Interviewer: The target is a DUF7662 domain-containing protein from Micromonosporaceae: MAKYDPLTDFLKRHERGEIRMSFQRLEEVLGARLPPSARYDRTWWGNTSHRTRVQAHAWLNAGWNVETVDLTRELVTFTRGRS

The starting binder is an antibody Fv: VH: EVQLVESGGGLVQPGGSLRLSCAASGFTFSAFYMNWVRQAPGKGLEWVGEIKIKKNSYTTHYAESVKGRFTISRDDSKNSLYLQMNSLKTEDTAVYYCARPNFIYDNDVYITYSEAPWGQGTTVTVSS VL: DIVMTQTPLSLSVTPGQPASISCKSSQSLVNDFGATLLNWVLQKPGQSPQRLIYEASKRLSGVPDRFSGSGSGTDFTLKISRVEAEDVGVYYCMQSLKGYTFGQGTKLEIK

Folding the sequences together gives this model.
Amino acid sequence: MAKYDPLTDFLKRHERGEIRMSFQRLEEVLGARLPPSARYDRTWWGNTSHRTRVQAHAWLNAGWNVETVDLTRELVTFTRGRS
Amino acid sequence: EVQLVESGGGLVQPGGSLRLSCAASGFTFSAFYMNWVRQAPGKGLEWVGEIKIKKNSYTTHYAESVKGRFTISRDDSKNSLYLQMNSLKTEDTAVYYCARPNFIYDNDVYITYSEAPWGQGTTVTVSS
Amino acid sequence: DIVMTQTPLSLSVTPGQPASISCKSSQSLVNDFGATLLNWVLQKPGQSPQRLIYEASKRLSGVPDRFSGSGSGTDFTLKISRVEAEDVGVYYCMQSLKGYTFGQGTKLEIK
Repeated sequence: MAKYDPLTDFLKRHERGEIRMSFQRLEEVLGARLPPSARYDRTWWGNTSHRTRVQAHAWLNAGWNVETVDLTRELVTFTRGRS
Repeated sequence: EVQLVESGGGLVQPGGSLRLSCAASGFTFSAFYMNWVRQAPGKGLEWVGEIKIKKNSYTTHYAESVKGRFTISRDDSKNSLYLQMNSLKTEDTAVYYCARPNFIYDNDVYITYSEAPWGQGTTVTVSS
Repeated sequence: DIVMTQTPLSLSVTPGQPASISCKSSQSLVNDFGATLLNWVLQKPGQSPQRLIYEASKRLSGVPDRFSGSGSGTDFTLKISRVEAEDVGVYYCMQSLKGYTFGQGTKLEIK
């Protein structure tokens, strides 16, 4: 199982809207630590289809985007549009 | 379609009791806190109380004006919210609405939605 | 014990003109997840209340974009860029951080 597959599964279970969660809660979902770059480099959270951005593929393939990230409070907001 | 439908309103004398129901459909009822809100004739909206979910042991909170007299309960297997009103006073005369929030708290996750439904309301009249 | 104070309590507006309603809370409405739990609710004559705005500035589904919310901290504003006849009713600000608390309401009428 790829490291970020649990995030894909978690997001797929939720309806359209916004999901705000702490980095700690996200690590609990993953069963693993986030890499240092997730805490120190805002670009880690980018909504990119680049082949090496496997974390972005996890939320994008679930139909969600990162809307905002707050590195100071360690919070991320995912969004999924209306349909 | 998300829907909330209240029932059980009517005419009752001061000191009496009445039980309101709110039937929910079109969403996962057990995941949401639920609220009762009322509106006296010609007045503004007034919160009555809330009930949380199973993971919070169904904890309830009430406005001071109704504490000790009103009890909120829910039955998740029937997708139903209830308001038991005892020791009714004339100032309890109002239209009573059930309301679902547009958010849930789920294991330190805050989820918001673009719908926040209200019922059509049920009228309670307390007079002699 | 969050107090919501709304001004004005009544507005009379010519169709097509803007309208603005202010709301102050007695304390911050920001939850642990950084969401500002300030809402705007409209009750049209003879109807159930309907929420227009959540999180200070976000529109609920089906709400026209002529409605906009703004503000932070304890000061919030609802604006209607061009009032239409269907916009008549009573507008409430509402906090949703600890139960619900409503402002006094602002009655919007057409001149």

Where do they meet?

Designer: The structures and binding changes here are a computational model's predictions, not observations. Numbering runs sequentially along each chain; binder residues carry VH or VL, and the rest are the target's.

CDR-H3 lies along a target strand, pairing its backbone with Glu18 and Arg20, and reaches the helical residues Phe10 and Arg25. CDR-L1 also rests against Arg20, while CDR-L2 supplies salt bridges from VL Glu55 to Arg20 and from VL Lys58 to Glu18. Each step is compared with the reference, the best design so far.

Interviewer: What does VH V109E + VH Y110N do?

Designer: The predicted effect is strongly negative. In the reference, VH Val109 nestles against Phe10, Met21 and Arg25, while VH Tyr110 lies against Arg20 and hydrogen-bonds to its backbone. The variant has no reliable placement. Polar replacements probably suit this packing poorly, though the pair doesn't separate their effects.

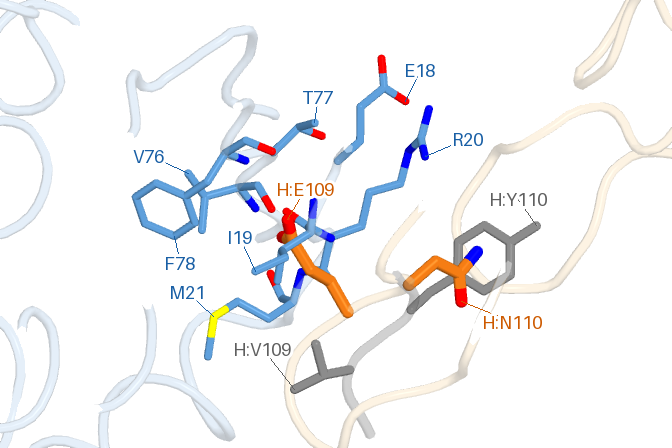
VH V109E + VH Y110N overlaid near Ile19, Arg20 and Met21, with old side chains gray, new ones orange and target residues blue. These views use one predicted model apiece and draw its polar contacts as dashes; the text goes by what most predictions agree on, which may be fewer bonds.

Interviewer: And VH T112D + VL K58N?

Designer: Predicted affinity decreases sharply. VH Thr112 hydrogen-bonds to Glu18, the salt-bridge partner of VL Lys58. The new arrangement is uncertain, but adding a negative charge beside that glutamate while removing a positive one could turn attraction into repulsion.

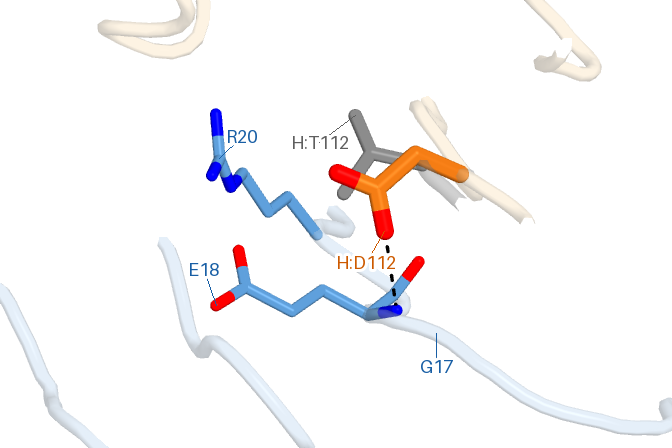
VH T112D beside Gly17, Glu18 and Arg20.

Interviewer: What about VL D32S + VL F33K, in CDR-L1?

Designer: That variant is far less likely to bind, by the model. VL Asp32 only grazes Arg73 and Leu75, whereas VL Phe33 leans on Arg20. No dependable complex emerges; perhaps a more positive loop sits badly among these arginines.

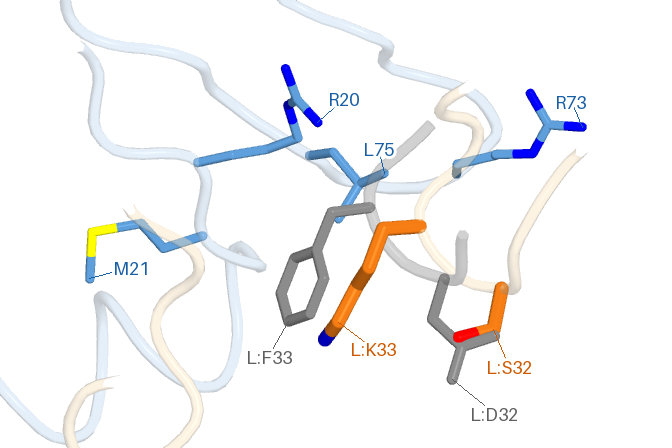
VL D32S + VL F33K with Arg20, Arg73 and Leu75.

Interviewer: How does VH V109D fare?

Designer: It is predicted to be severely damaging. The valine's contacts with Phe10, Met21 and Arg25 give way to an unsettled binding mode. Aspartate might seem a partner for Arg25, but stripping water from a charge beside phenylalanine and methionine probably costs too much.

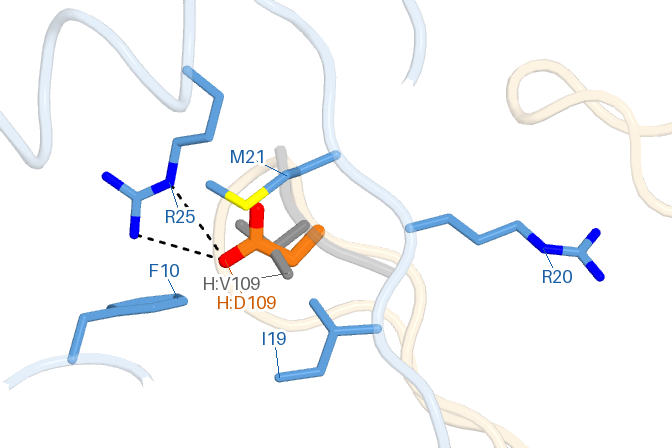
VH V109D among Phe10, Met21 and Arg25.

Interviewer: And VH V109W?

Designer: Predicted affinity falls steeply, and the model cannot place the antibody with confidence. Tryptophan is hydrophobic but much larger than valine, which suggests that the space between Phe10, Met21 and Arg25 limits size as well as charge.

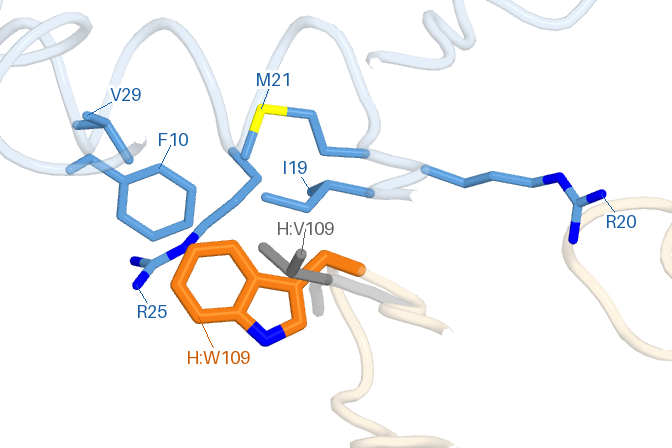
VH V109W with Phe10, Met21, Arg25 and Val29.

Interviewer: What happens with VH I111Y + VH E115F?

Designer: The pair has a large negative predicted effect. VH Ile111 fits against His14 and Ile19, while VH Glu115 has no consistent partner in this reference. Tyrosine may crowd the isoleucine's niche, but without a trustworthy structure, either mutation could be responsible.

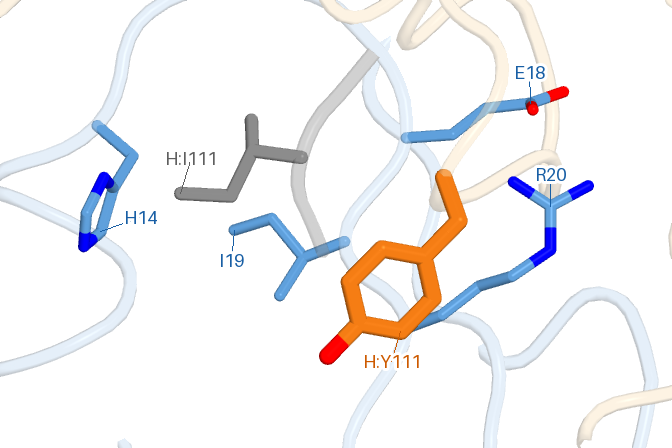
VH I111Y overlaid near His14 and Ile19.

Interviewer: Suppose it is VH I111Y + VH T112D?

Designer: By the model, binding becomes much less likely. These neighbours normally combine packing against His14 and Ile19 with hydrogen bonds to Glu18. Their new contacts are unresolved; a bulky ring and an acid facing Glu18 are both plausible liabilities.

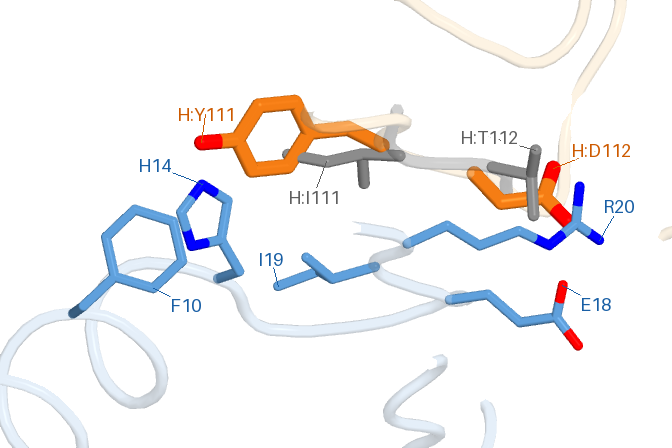
VH I111Y + VH T112D beside His14, Glu18 and Ile19.

Interviewer: What of VH Y110K + VH T112S?

Designer: They are predicted to be highly damaging. Both positions pair with the target's backbone, at Arg20 and Glu18, and the variant finds no convincing fit. Lysine may repel Arg20, and serine favors an extended strand less than threonine does.

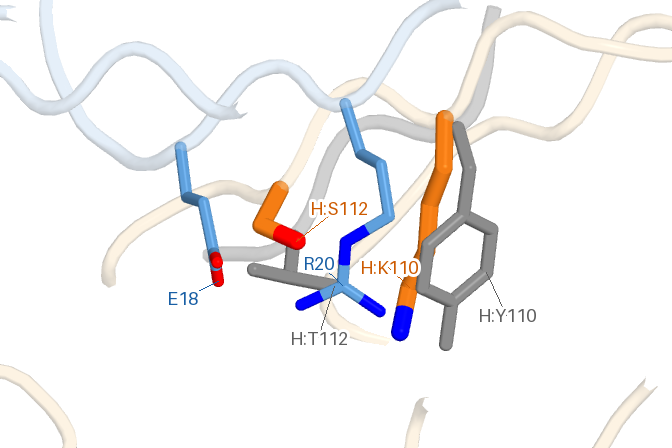
VH Y110K + VH T112S alongside Glu18 and Arg20.

Interviewer: And VL K58Y, in CDR-L2?

Designer: A large decrease in predicted affinity follows. The lysine both touches Glu18 and balances its charge, and tyrosine cannot form that salt bridge. Although the variant's geometry is uncertain, this lone mutation suggests that the charge pair matters.

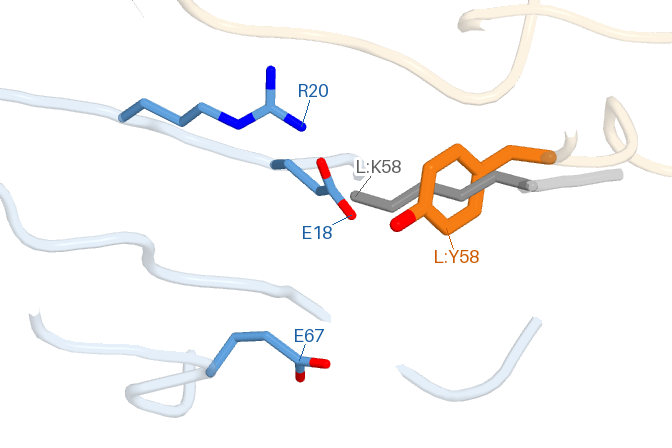
VL K58Y with Glu18, Arg20 and Glu67.

Interviewer: What does VL F33D do?

Designer: The predicted effect is positive, and this becomes the reference. The ring's packing against Arg20 disappears, and aspartate only brushes Arg20 and Leu75. Elsewhere, VH Asp106 gains contact with Phe10, a salt bridge to Arg13 and a hydrogen bond to His14. Meanwhile VH Asn107 loses its hydrogen bond to Arg25, VH Tyr110 its packing against Arg20, and VL Lys58 its packing against Glu18. The benefit may come from this wider resettling, since the local contacts don't explain it.

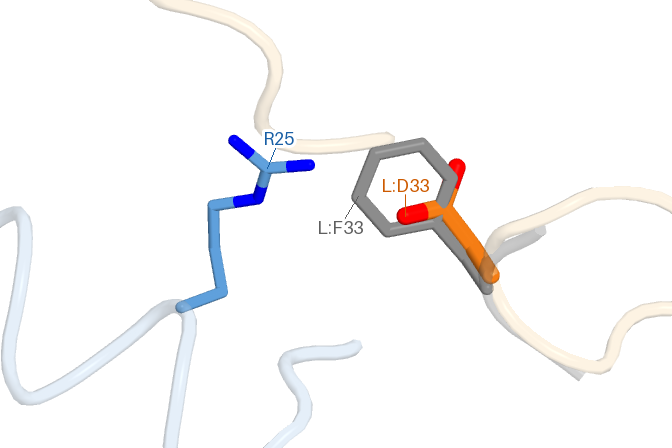
VL F33D in an overlay, with Arg25 drawn.

Interviewer: How about VH Y110L + VL D33Y?

Designer: Predicted affinity increases greatly, and both mutations are carried forward. VH Leu110 keeps the backbone bond to Arg20 and adds packing against it, while VL Tyr33 returns a ring to the same arginine. VH Thr112 gives up a hydrogen bond to Glu18. Arginine's long stem and flat head both offer packing surface, so covering them plausibly helps, though this step cannot divide the credit.

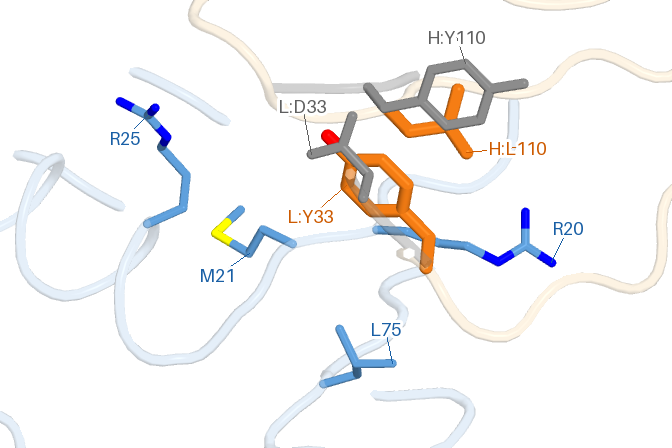
VH Y110L + VL D33Y near Arg20, Met21 and Leu75.

Interviewer: And VH D106E + VL N31E?

Designer: They are predicted to be tolerated, with about no change, so the reference stays. The longer VH Glu106 lets go of Phe10, Arg13 and His14, and Arg25 loses its salt bridge with VH Asp108 and packing with VH Val109. VL Glu31 skims Arg73, as the asparagine does, and now Arg20 too. CDR-L1 may compensate: VL Asp32 and VL Gly34 gain backbone hydrogen bonds to Arg73 and Arg20 respectively, and VL Ala35 settles against Arg20.

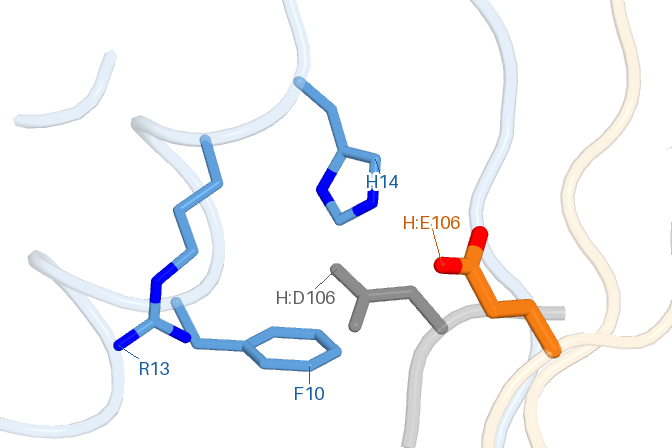
VH D106E with Phe10, Arg13 and His14.

Interviewer: What comes of VH V109E + VH L110W?

Designer: The model makes this variant much less likely to bind, and offers no firm placement. A charge again replaces the valine beside Phe10 and Met21, echoing VH V109D. Tryptophan may also fit Arg20 less neatly than leucine, but its effect isn't isolated.

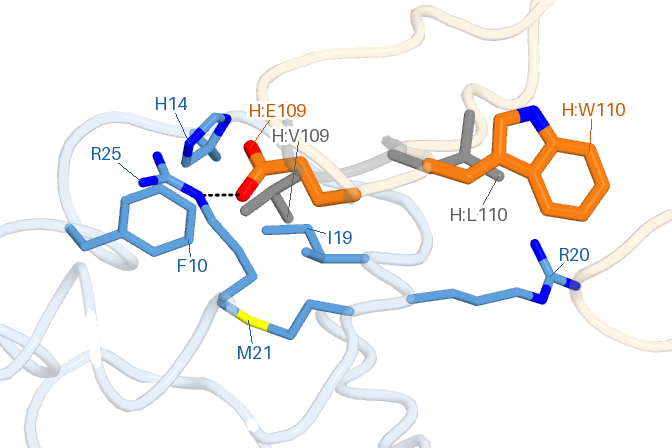
VH V109E + VH L110W among Phe10, Arg20, Met21 and Arg25.

Interviewer: What about VL A35I + VL L60M?

Designer: The pair is predicted to be advantageous and joins the reference. Where VL Ala35 scarcely reaches Arg20, the larger isoleucine presses against it. VL Tyr33 also gains packing with Leu75, although VH Arg100 now approaches the similarly charged Arg16. Neither leucine nor methionine at VL position 60 holds a target contact, so isoleucine is the likelier contributor, though that remains an inference.

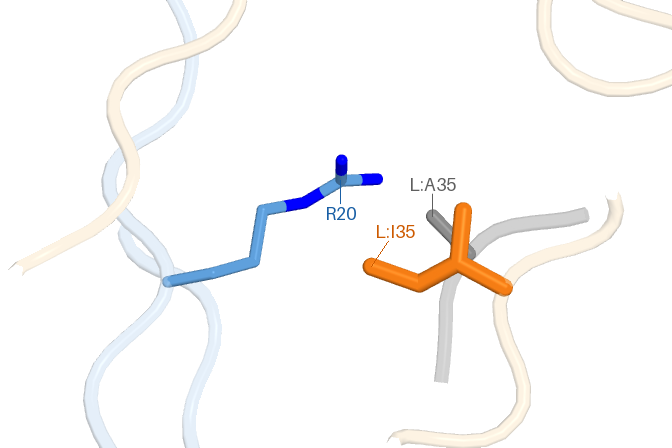
VL A35I beside Arg20.

Interviewer: And VH L110Y?

Designer: Predicted affinity decreases, so leucine stays. Tyrosine preserves the backbone bond to Arg20 but loses the packing, and VH Asp106 loses its Phe10 contact, Arg13 salt bridge and His14 hydrogen bond. This reversal isolates leucine's advantage in this setting: its smaller side chain may help seat the whole loop.

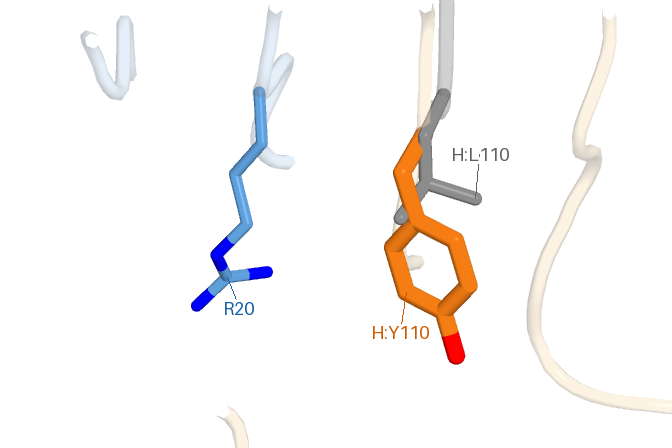
VH L110Y next to Arg20.

Interviewer: How does VH D106E + VL K58I fare?

Designer: Its predicted effect is heavily negative, leaving the reference unchanged. Here VH Glu106 retains most of aspartate's interactions with Phe10, Arg13 and His14. VL Ile58, however, forfeits the Glu18 salt bridge and makes only glancing contact with Glu18 and Arg20. Together with VL K58Y, that points to the missing lysine as the probable cause.

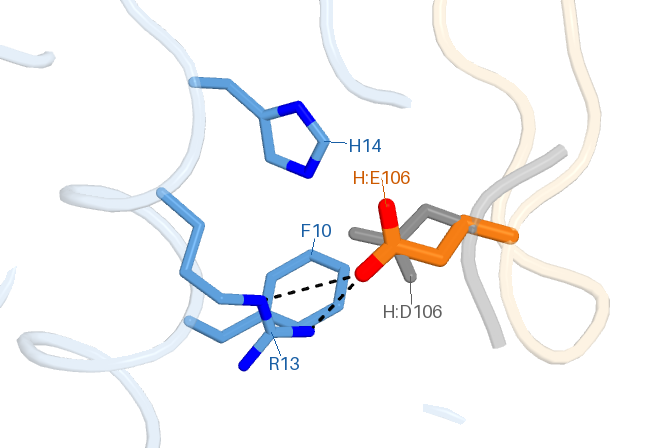
VH D106E near Phe10, Arg13 and His14.

Interviewer: And VH D106T + VH V109W?

Designer: This is predicted to be very damaging and is not kept. No credible complex is modelled. Threonine cannot reproduce the salt bridge to Arg13, and tryptophan probably crowds Phe10 and Met21. Since VH V109W alone is already strongly disfavored, threonine's share is unclear.

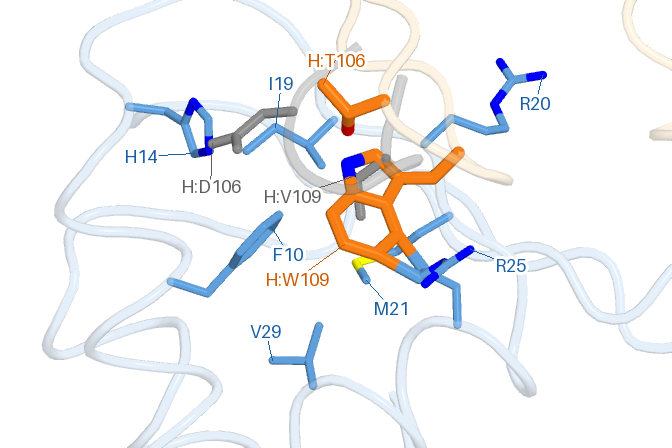
VH D106T + VH V109W with Phe10, His14, Met21 and Arg25.

Interviewer: Which design is best overall?

Designer: The one carrying VH Y110L + VL F33Y + VL A35I + VL L60M. Its interface is confidently modelled, and its predicted affinity is far above the starting design's. Its sequence is: VH: EVQLVESGGGLVQPGGSLRLSCAASGFTFSAFYMNWVRQAPGKGLEWVGEIKIKKNSYTTHYAESVKGRFTISRDDSKNSLYLQMNSLKTEDTAVYYCARPNFIYDNDVLITYSEAPWGQGTTVTVSS VL: DIVMTQTPLSLSVTPGQPASISCKSSQSLVNDYGITLLNWVLQKPGQSPQRLIYEASKRMSGVPDRFSGSGSGTDFTLKISRVEAEDVGVYYCMQSLKGYTFGQGTKLEIK

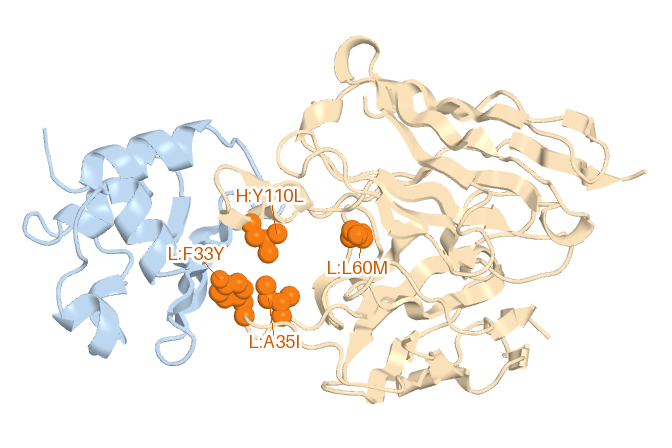
The whole final complex, with the target pale blue, the binder pale orange and side chains that differ from the start as orange spheres.

Interviewer: So what does this target want from a binder?

Designer: The predictions favor a CDR-H3 that pairs with the backbone of Arg20 and Glu18 through VH Leu110 and VH Thr112. Around that pairing they favor moderate, branched hydrophobic side chains: VH Val109 against Phe10, Met21 and Arg25, and VH Leu110 and probably VL Ile35 against Arg20. VH Ile111 covers His14 and Ile19, though it and VH Thr112 are only ever changed alongside other mutations. VL Tyr33 adds a ring against Leu75.

They also favor complementary charges: VL Lys58 for Glu18, and an acid at VH position 106 for Arg13. The final model likewise pairs VL Glu55 with Arg20 and VH Glu115 with Arg16.

The clearest things to avoid, by the model, are an acid or a bulky ring at VH position 109 and the loss of VL Lys58. Paired mutations also caution against an acid facing Glu18 or a lysine in the positions that cover Arg20.